# Substitutions in a minibinder against a DtxR-type protein

The target was an HTH dtxR-type domain-containing protein from Desulfosporosinus.

Target sequence: MFLNTWDVSKRTVPVTHRDRVRKVKIVTNDSIVLTSALEDYLEVILELGETEKEIRVTDVAEKLNIAKSTVTITLNKLKNLGLVTQESYGPIILTRMGEVYAVDVKKRHRVLRKFLVEILGVDYQTAEKDACLMEHVISPVTIKKMEESIVRNHEEIAKK

Starting binder: SDDDDENRRQLRQILRAFEDLLEKVKRKRRELGDDPDDRRAKRRAREQEEVLRYIIRLLRKLLQ

Folding the sequences together gives this model.
Amino acid sequence: MFLNTWDVSKRTVPVTHRDRVRKVKIVTNDSIVLTSALEDYLEVILELGETEKEIRVTDVAEKLNIAKSTVTITLNKLKNLGLVTQESYGPIILTRMGEVYAVDVKKRHRVLRKFLVEILGVDYQTAEKDACLMEHVISPVTIKKMEESIVRNHEEIAKK
Amino acid sequence: SDDDDENRRQLRQILRAFEDLLEKVKRKRRELGDDPDDRRAKRRAREQEEVLRYIIRLLRKLLQ
């Protein structure tokens, strides 16, 4: 009576098809490897969300200085990765996962810029450009060391 | 002082990390082919190498 209507044995880990492999990867490994282009999009969408009530394809295209058609294609990639959502005719919205990645990219940019300016004496405009280029390839360990160096530098200035 | 020694040690660790990153970017660039996507990636890698050499030079000068 109670035994025959619930088949929990159908919860299996499939290993027979590419779609199952992708599904297992999502369930067992939440990390996503992003290209530098995808990271740039996430950072821009996060920044636009600070000033715009609704983010449109045109806003992203203008900020990145690229064609709207390219933005649309890339947003579809981000949607397939679960990093953004957009209903038909609706605004572009970061998912929770998309926000996590975007915040991390923005942090890497900020730390790189500060290190270049405050520790190495690079002018702000050059540091911004160089941080944009390097933020995608620098390791978390190196970012942490640079953060610590910035903090130590602030402590030395405060003693004077 | 002990603070100055620790600051220099940390900056040397950061310098080594940038040197290792430069070598990694160079290796990845050498692995790229000549199709249009790879040519774009090569240009970006060359720009990154240029910036890395600049950063390394500044760190080495600071640590002299």

Every structure and every change in binding described here was predicted by computer, not measured.

1. The first candidate carried Ala17Pro, in the binder's first helix, and was predicted to weaken binding greatly. Proline still rested against target Thr142, as alanine had. Elsewhere, binder Asp3 gained a salt bridge to target Arg152 and binder Phe18 reached Thr142, but binder Gln10 lost its hydrogen bond to target Glu148. Proline has no backbone amide hydrogen to offer a helix, so it probably strained this one. The starting design remained the current lead.

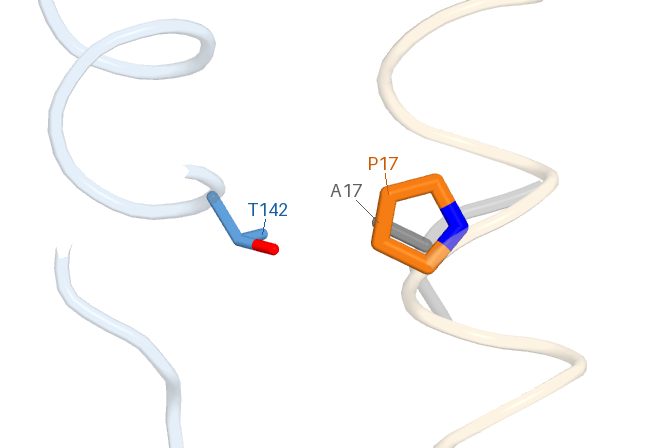
Ala17Pro beside target Thr142, with the old side chain in gray, the new one in orange and target residues in blue. The close-ups each come from a single predicted structure, whose polar contacts are dashed; a bond that most other predictions lack is treated as absent in the text.

2. Glu6Arg, nearer the start of that helix, came out behind in the prediction. The glutamate had only grazed target Arg152, yet its negative charge suited that neighbor. Arginine brought a positive charge close to another, and repulsion was the likely cost. The current lead kept Glu6.

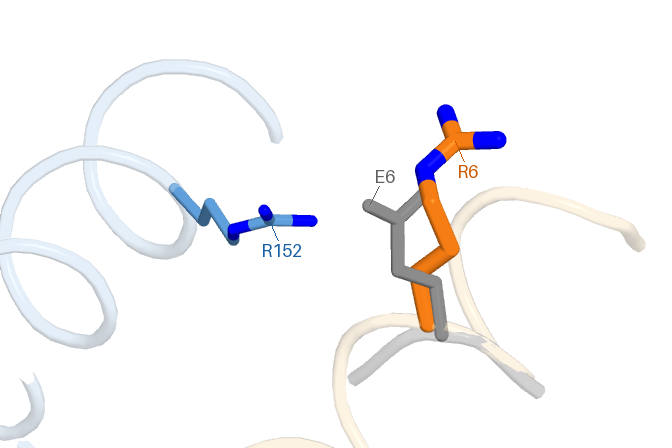
Glu6Arg with target Arg152.

3. Val51Phe, in the second helix, was predicted to be severely damaging. Valine had nestled against target Asp130, Leu133 and Met134. With phenylalanine, the binder could not be placed reliably, so there were no new contacts to interpret. A plausible reading was that a space suited to valine could not hold an aromatic ring.

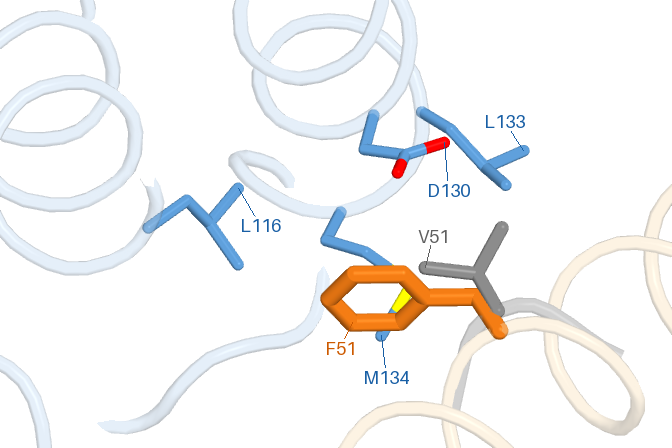
Val51Phe among target Leu116, Asp130, Leu133 and Met134.

4. With Ile55Val, one turn further along, the modelled interaction got weaker. Isoleucine had sat firmly against target Leu116, whereas valine only brushed Leu116 and Leu120. The two side chains differ by just one carbon, but that extra reach appeared to matter for filling this hydrophobic patch, and isoleucine stayed.

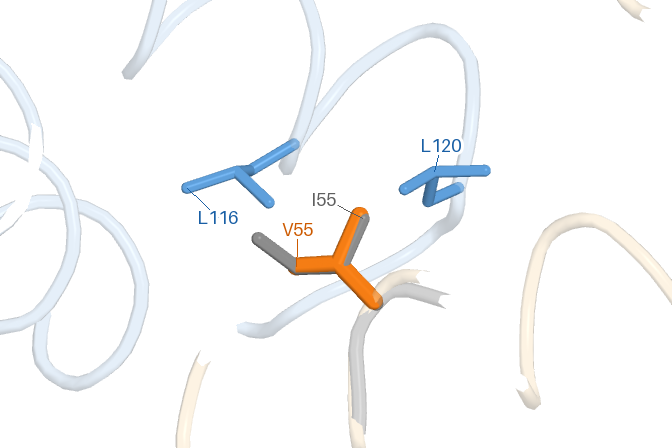
Ile55Val near target Leu116 and Leu120.

5. Asp3Val, near the binder's amino terminus, was predicted to weaken binding. Aspartate had been in a mixed environment, forming a salt bridge with target Lys159 while lying near the like charge of target Glu156. Valine gave up both and made only glancing contact with Glu156. The salt bridge seemed to be worth more than relief from the repulsion.

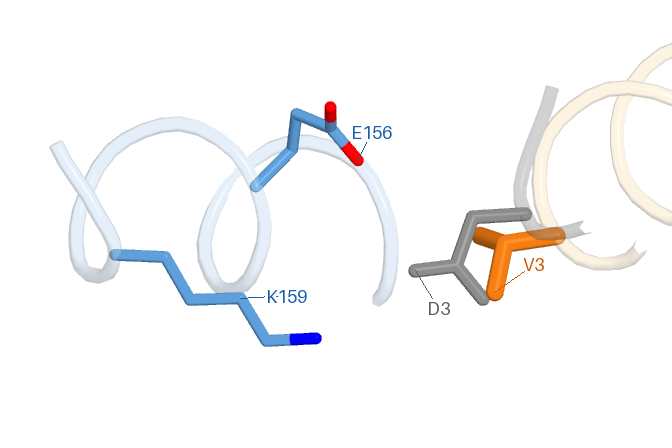
Asp3Val with target Glu156 and Lys159.

6. The next candidate combined Phe18Met and Leu52Tyr, one in each helix, and came out far behind in the prediction. In the current lead, Phe18 lay against target Ile138 and Met146, and Leu52 against target Met134. The candidate had no dependable binding arrangement. Trading a rigid ring for a flexible chain could have loosened the fit, and a bulky tyrosine could have crowded it, but the effects could not be separated.

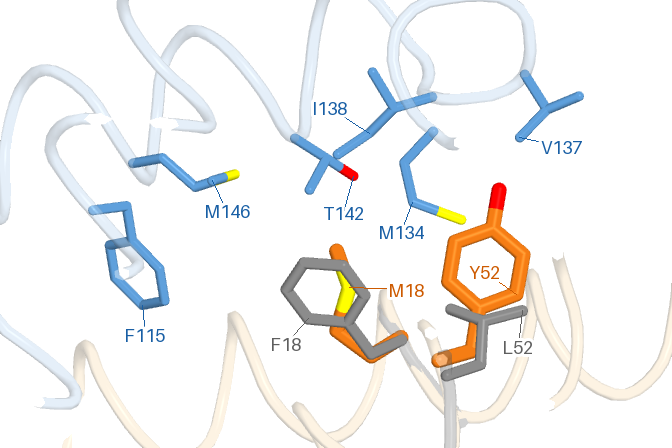
Phe18Met and Leu52Tyr, overlaid on the earlier design's pose, near target Met134, Ile138 and Met146.

7. Asn7Glu together with Ala17Thr, both in the first helix, was predicted to be strongly damaging. Asparagine had leaned on target Arg152 and hydrogen-bonded to it, while alanine had touched target Thr142. Where the altered binder would sit was uncertain. Glutamate might have suited the arginine, but target Glu156 was also nearby, and threonine's branch close to the backbone is unfavorable in helices. Either substitution could have been responsible.

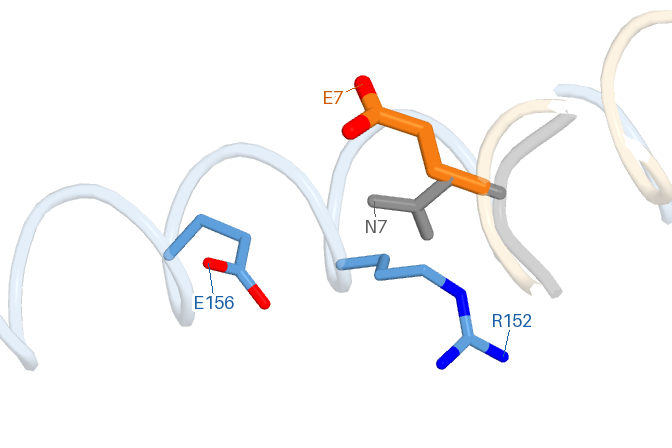
Asn7Glu near target Arg152 and Glu156.

8. Gln48Ala, in the second helix, made the modelled interaction much weaker. Although polar at its tip, glutamine had laid its side chain across the hydrophobic target residues Leu133 and Met134. Alanine retained only a faint touch on Leu133. It was presumably too short to cover this surface, and the starting design was still the current lead.

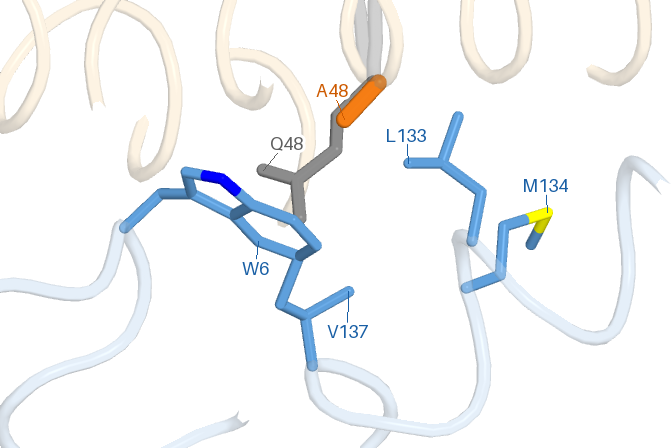
Gln48Ala with target Leu133, Met134 and Val137.

9. Asp3Asn paired with Leu58Thr came out behind in the prediction. Asparagine hydrogen-bonded to target Glu156, replacing a repulsion, but lacked the salt bridge to target Lys159. Near the end of the second helix, threonine kept leucine's contact with target Leu120, while neighboring binder Leu59 lost hold of target Phe115. The missing salt bridge echoed Asp3Val, though this pair could not show which substitution cost more.

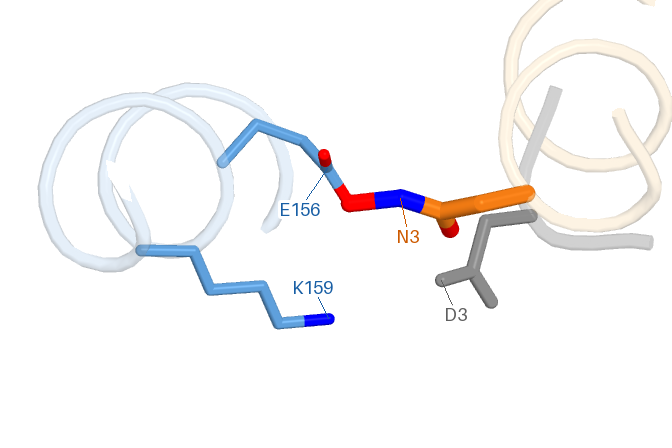
Asp3Asn with target Glu156 and Lys159.

10. Gln10Phe, in the first helix, was predicted to be damaging. Glutamine had hydrogen-bonded to target Glu148 and Arg152 and to the backbone of target Lys145. Phenylalanine merely lay against Arg152. An amide can both donate and accept hydrogen bonds, which suits a site of mixed charge, and the ring's contact apparently did not replace that network.

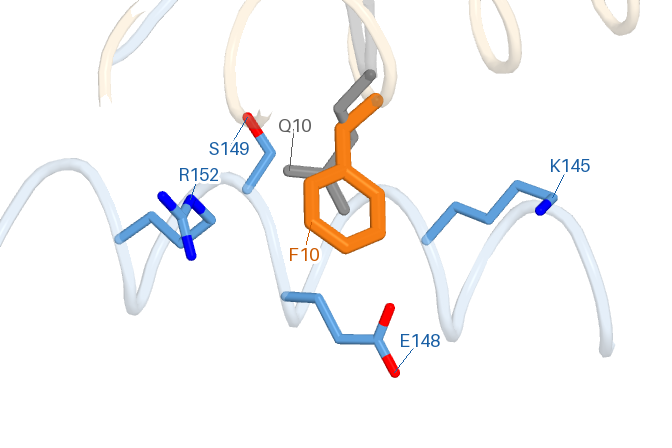
Gln10Phe among target Lys145, Glu148 and Arg152.

11. Asn7Gln together with Ala17Gln was predicted to strengthen binding. At position 7, the longer amide stayed against target Arg152, but its hydrogen bond went to target Ser149 instead. At position 17, glutamine preserved the contact with target Thr142 and added a hydrogen bond that alanine could not make. Glutamine also sits comfortably in helices, unlike the proline and threonine tried there. Neither substitution was tested alone, so the credit belonged to the pair, and this candidate became the current lead.

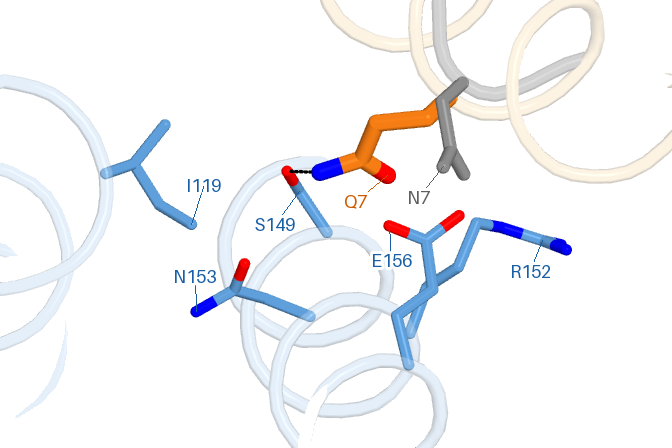
Asn7Gln near target Ser149 and Arg152.

12. On that background, Gln48Met came out far behind in the prediction. Methionine kept glutamine's contacts with target Leu133 and Met134 and also reached target Val137. The binder shifted, however: its Phe18 and Ile55 met Met134 and its Gln7 settled against target Ser149, while its Leu21 left Val137. The added contacts did not explain the loss, although the shift hinted at a poorer overall fit. Gln48 stayed.

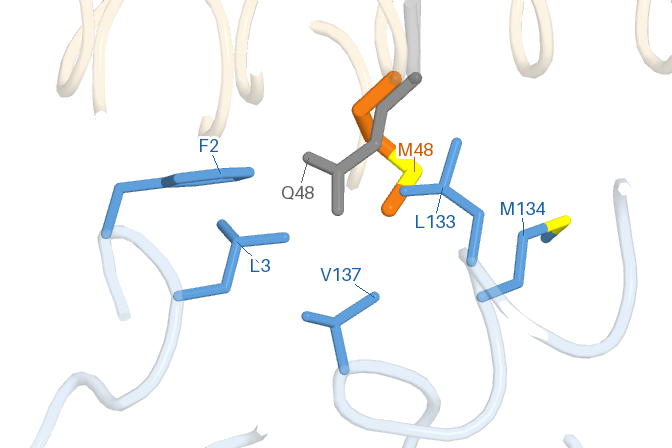
Gln48Met beside target Leu133, Met134 and Val137.

13. The modelled interaction got much weaker with Leu11Met and Gln48Asn combined. Leu11, in the first helix, had rested on target Phe115, and Gln48 had covered target Leu133 and Met134. No trustworthy placement emerged for this candidate. Asparagine's shorter reach may have uncovered that surface, as alanine's had, but a contribution from the methionine could not be excluded.

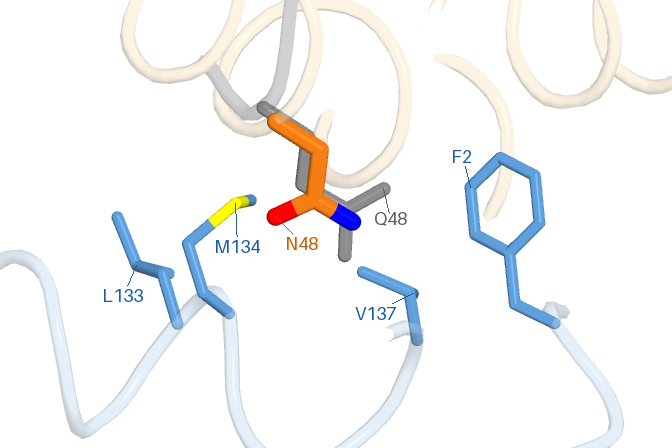
Gln48Asn near target Leu133, Met134 and Val137.

14. Ile14Tyr, in the middle of the first helix, was predicted to weaken binding sharply. Isoleucine had fitted among target Phe115, Lys145 and Met146. With tyrosine, the position of the whole binder became doubtful. As with Val51Phe, the likeliest explanation was a large ring forced into a space that suited a compact aliphatic side chain.

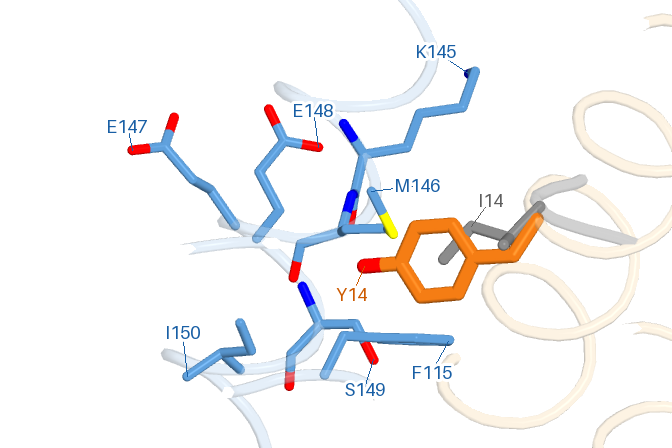
Ile14Tyr, overlaid on the earlier design's pose, among target Phe115, Lys145, Met146 and Ser149.

15. Leu58Lys was predicted to be advantageous. Lysine maintained leucine's contact with target Leu120, plausibly using the hydrocarbon part of its side chain while leaving its charge in water. Elsewhere, binder Gln7 gained close contact with target Ser149, and binder Gln10 eased away from target Glu148. No salt bridge appeared for the lysine, so the contacts did not fully explain the gain. This candidate became the current lead, carrying Gln7, Gln17 and Lys58.

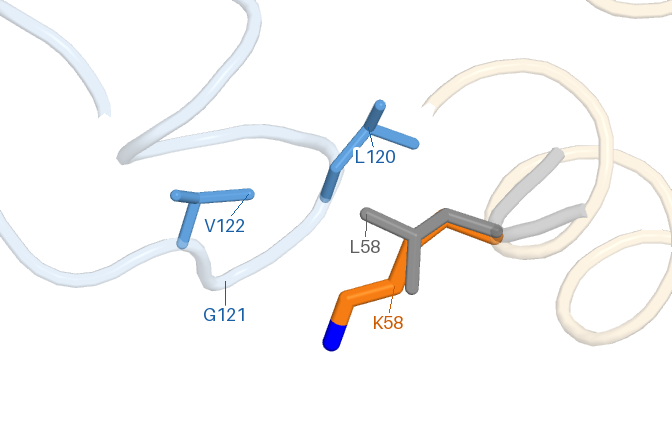
Leu58Lys beside target Leu120, Gly121 and Val122.

16. Phe18Leu with Gln48Val was predicted to be highly damaging. Leucine held on to target Met146 but lost the ring's contact with target Ile138, and valine touched target Leu133 but no longer Met134. Binder Val51 picked up contact with Leu133, evidently without compensating. Both smaller side chains covered less hydrophobic surface, though their shares of the loss were unknown. The current lead kept Phe18 and Gln48.

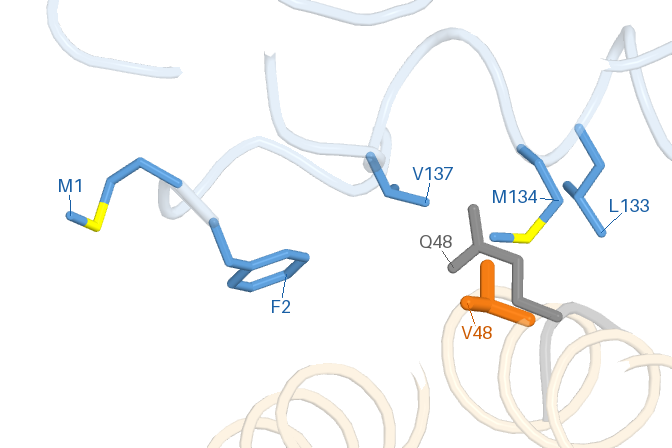
Gln48Val with target Leu133, Met134 and Val137.

17. Asp4Ser, at the start of the first helix, was predicted to be tolerated, leaving binding about unchanged. Aspartate had been near the like charge of target Glu156, and serine made no lasting contact with the target. That repulsion probably counted for little at the fringe of the interface. The substitution was not carried forward.

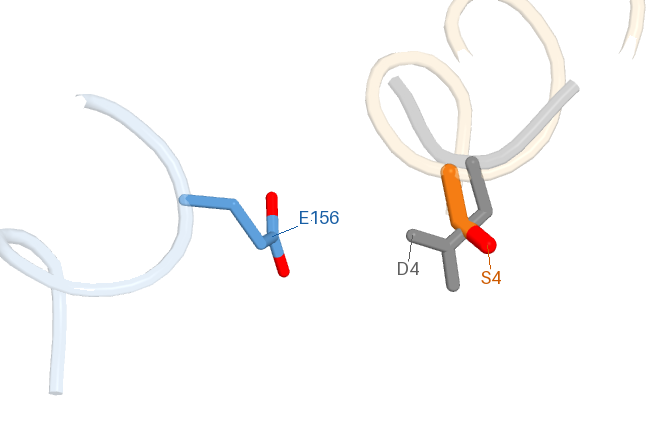
Asp4Ser near target Glu156.

18. With Lys58Glu, the modelled interaction got far weaker. Glutamate scarcely reached target Leu120, against which lysine had rested, and binder Gln7 lost its close fit against target Ser149. Glutamate offers less hydrocarbon than lysine or leucine, and a negative charge is generally unfavorable near a helix's carboxyl end. Either could have contributed, and the current lead kept Lys58.

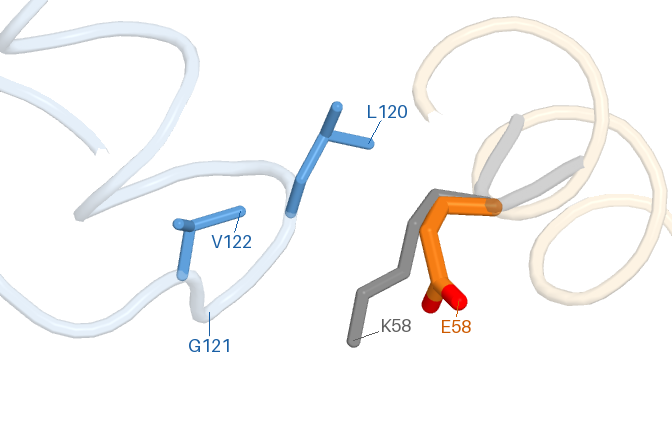
Lys58Glu beside target Leu120, Gly121 and Val122.

The best design overall was candidate 15, which carried Asn7Gln, Ala17Gln and Leu58Lys. It came out far ahead of the starting binder in the prediction, with a confidently modelled interface.

Final binder: SDDDDEQRRQLRQILRQFEDLLEKVKRKRRELGDDPDDRRAKRRAREQEEVLRYIIRKLRKLLQ

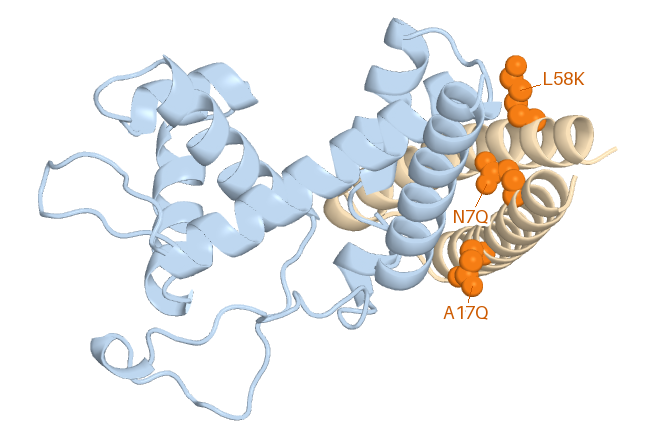
The whole final complex, with the target in pale blue, the binder in pale orange and the side chains that differ from the start as orange spheres.

Against this target, the predictions favored a closely fitted hydrophobic center. They preferred compact aliphatic side chains at binder position 14, among target Phe115, Lys145 and Met146, and at 51, beside target Asp130 and Met134. Position 55 did better with isoleucine than valine against target Leu116. Binder Leu11, Phe18 and Leu52 added hydrophobic contacts, though they were only ever changed in pairs of substitutions. At 48, over target Leu133 and Met134, glutamine was preferred to everything else tried, including methionine.

Around that center, the predictions favored polar side chains matched to their partners: Asp3 for target Lys159, Gln10 for target Glu148 and Arg152, and Gln7 and Gln17, as a pair, for target Ser149 and Thr142. At 58, they favored lysine lying against target Leu120, while position 4 accepted either aspartate or serine.

The choices to avoid, according to the predictions, were aromatic rings at 10, 14 and 51, proline at 17, shorter side chains at 48 and 55, loss of the negative charge at 3, a positive charge at 6 beside target Arg152, and glutamate at 58.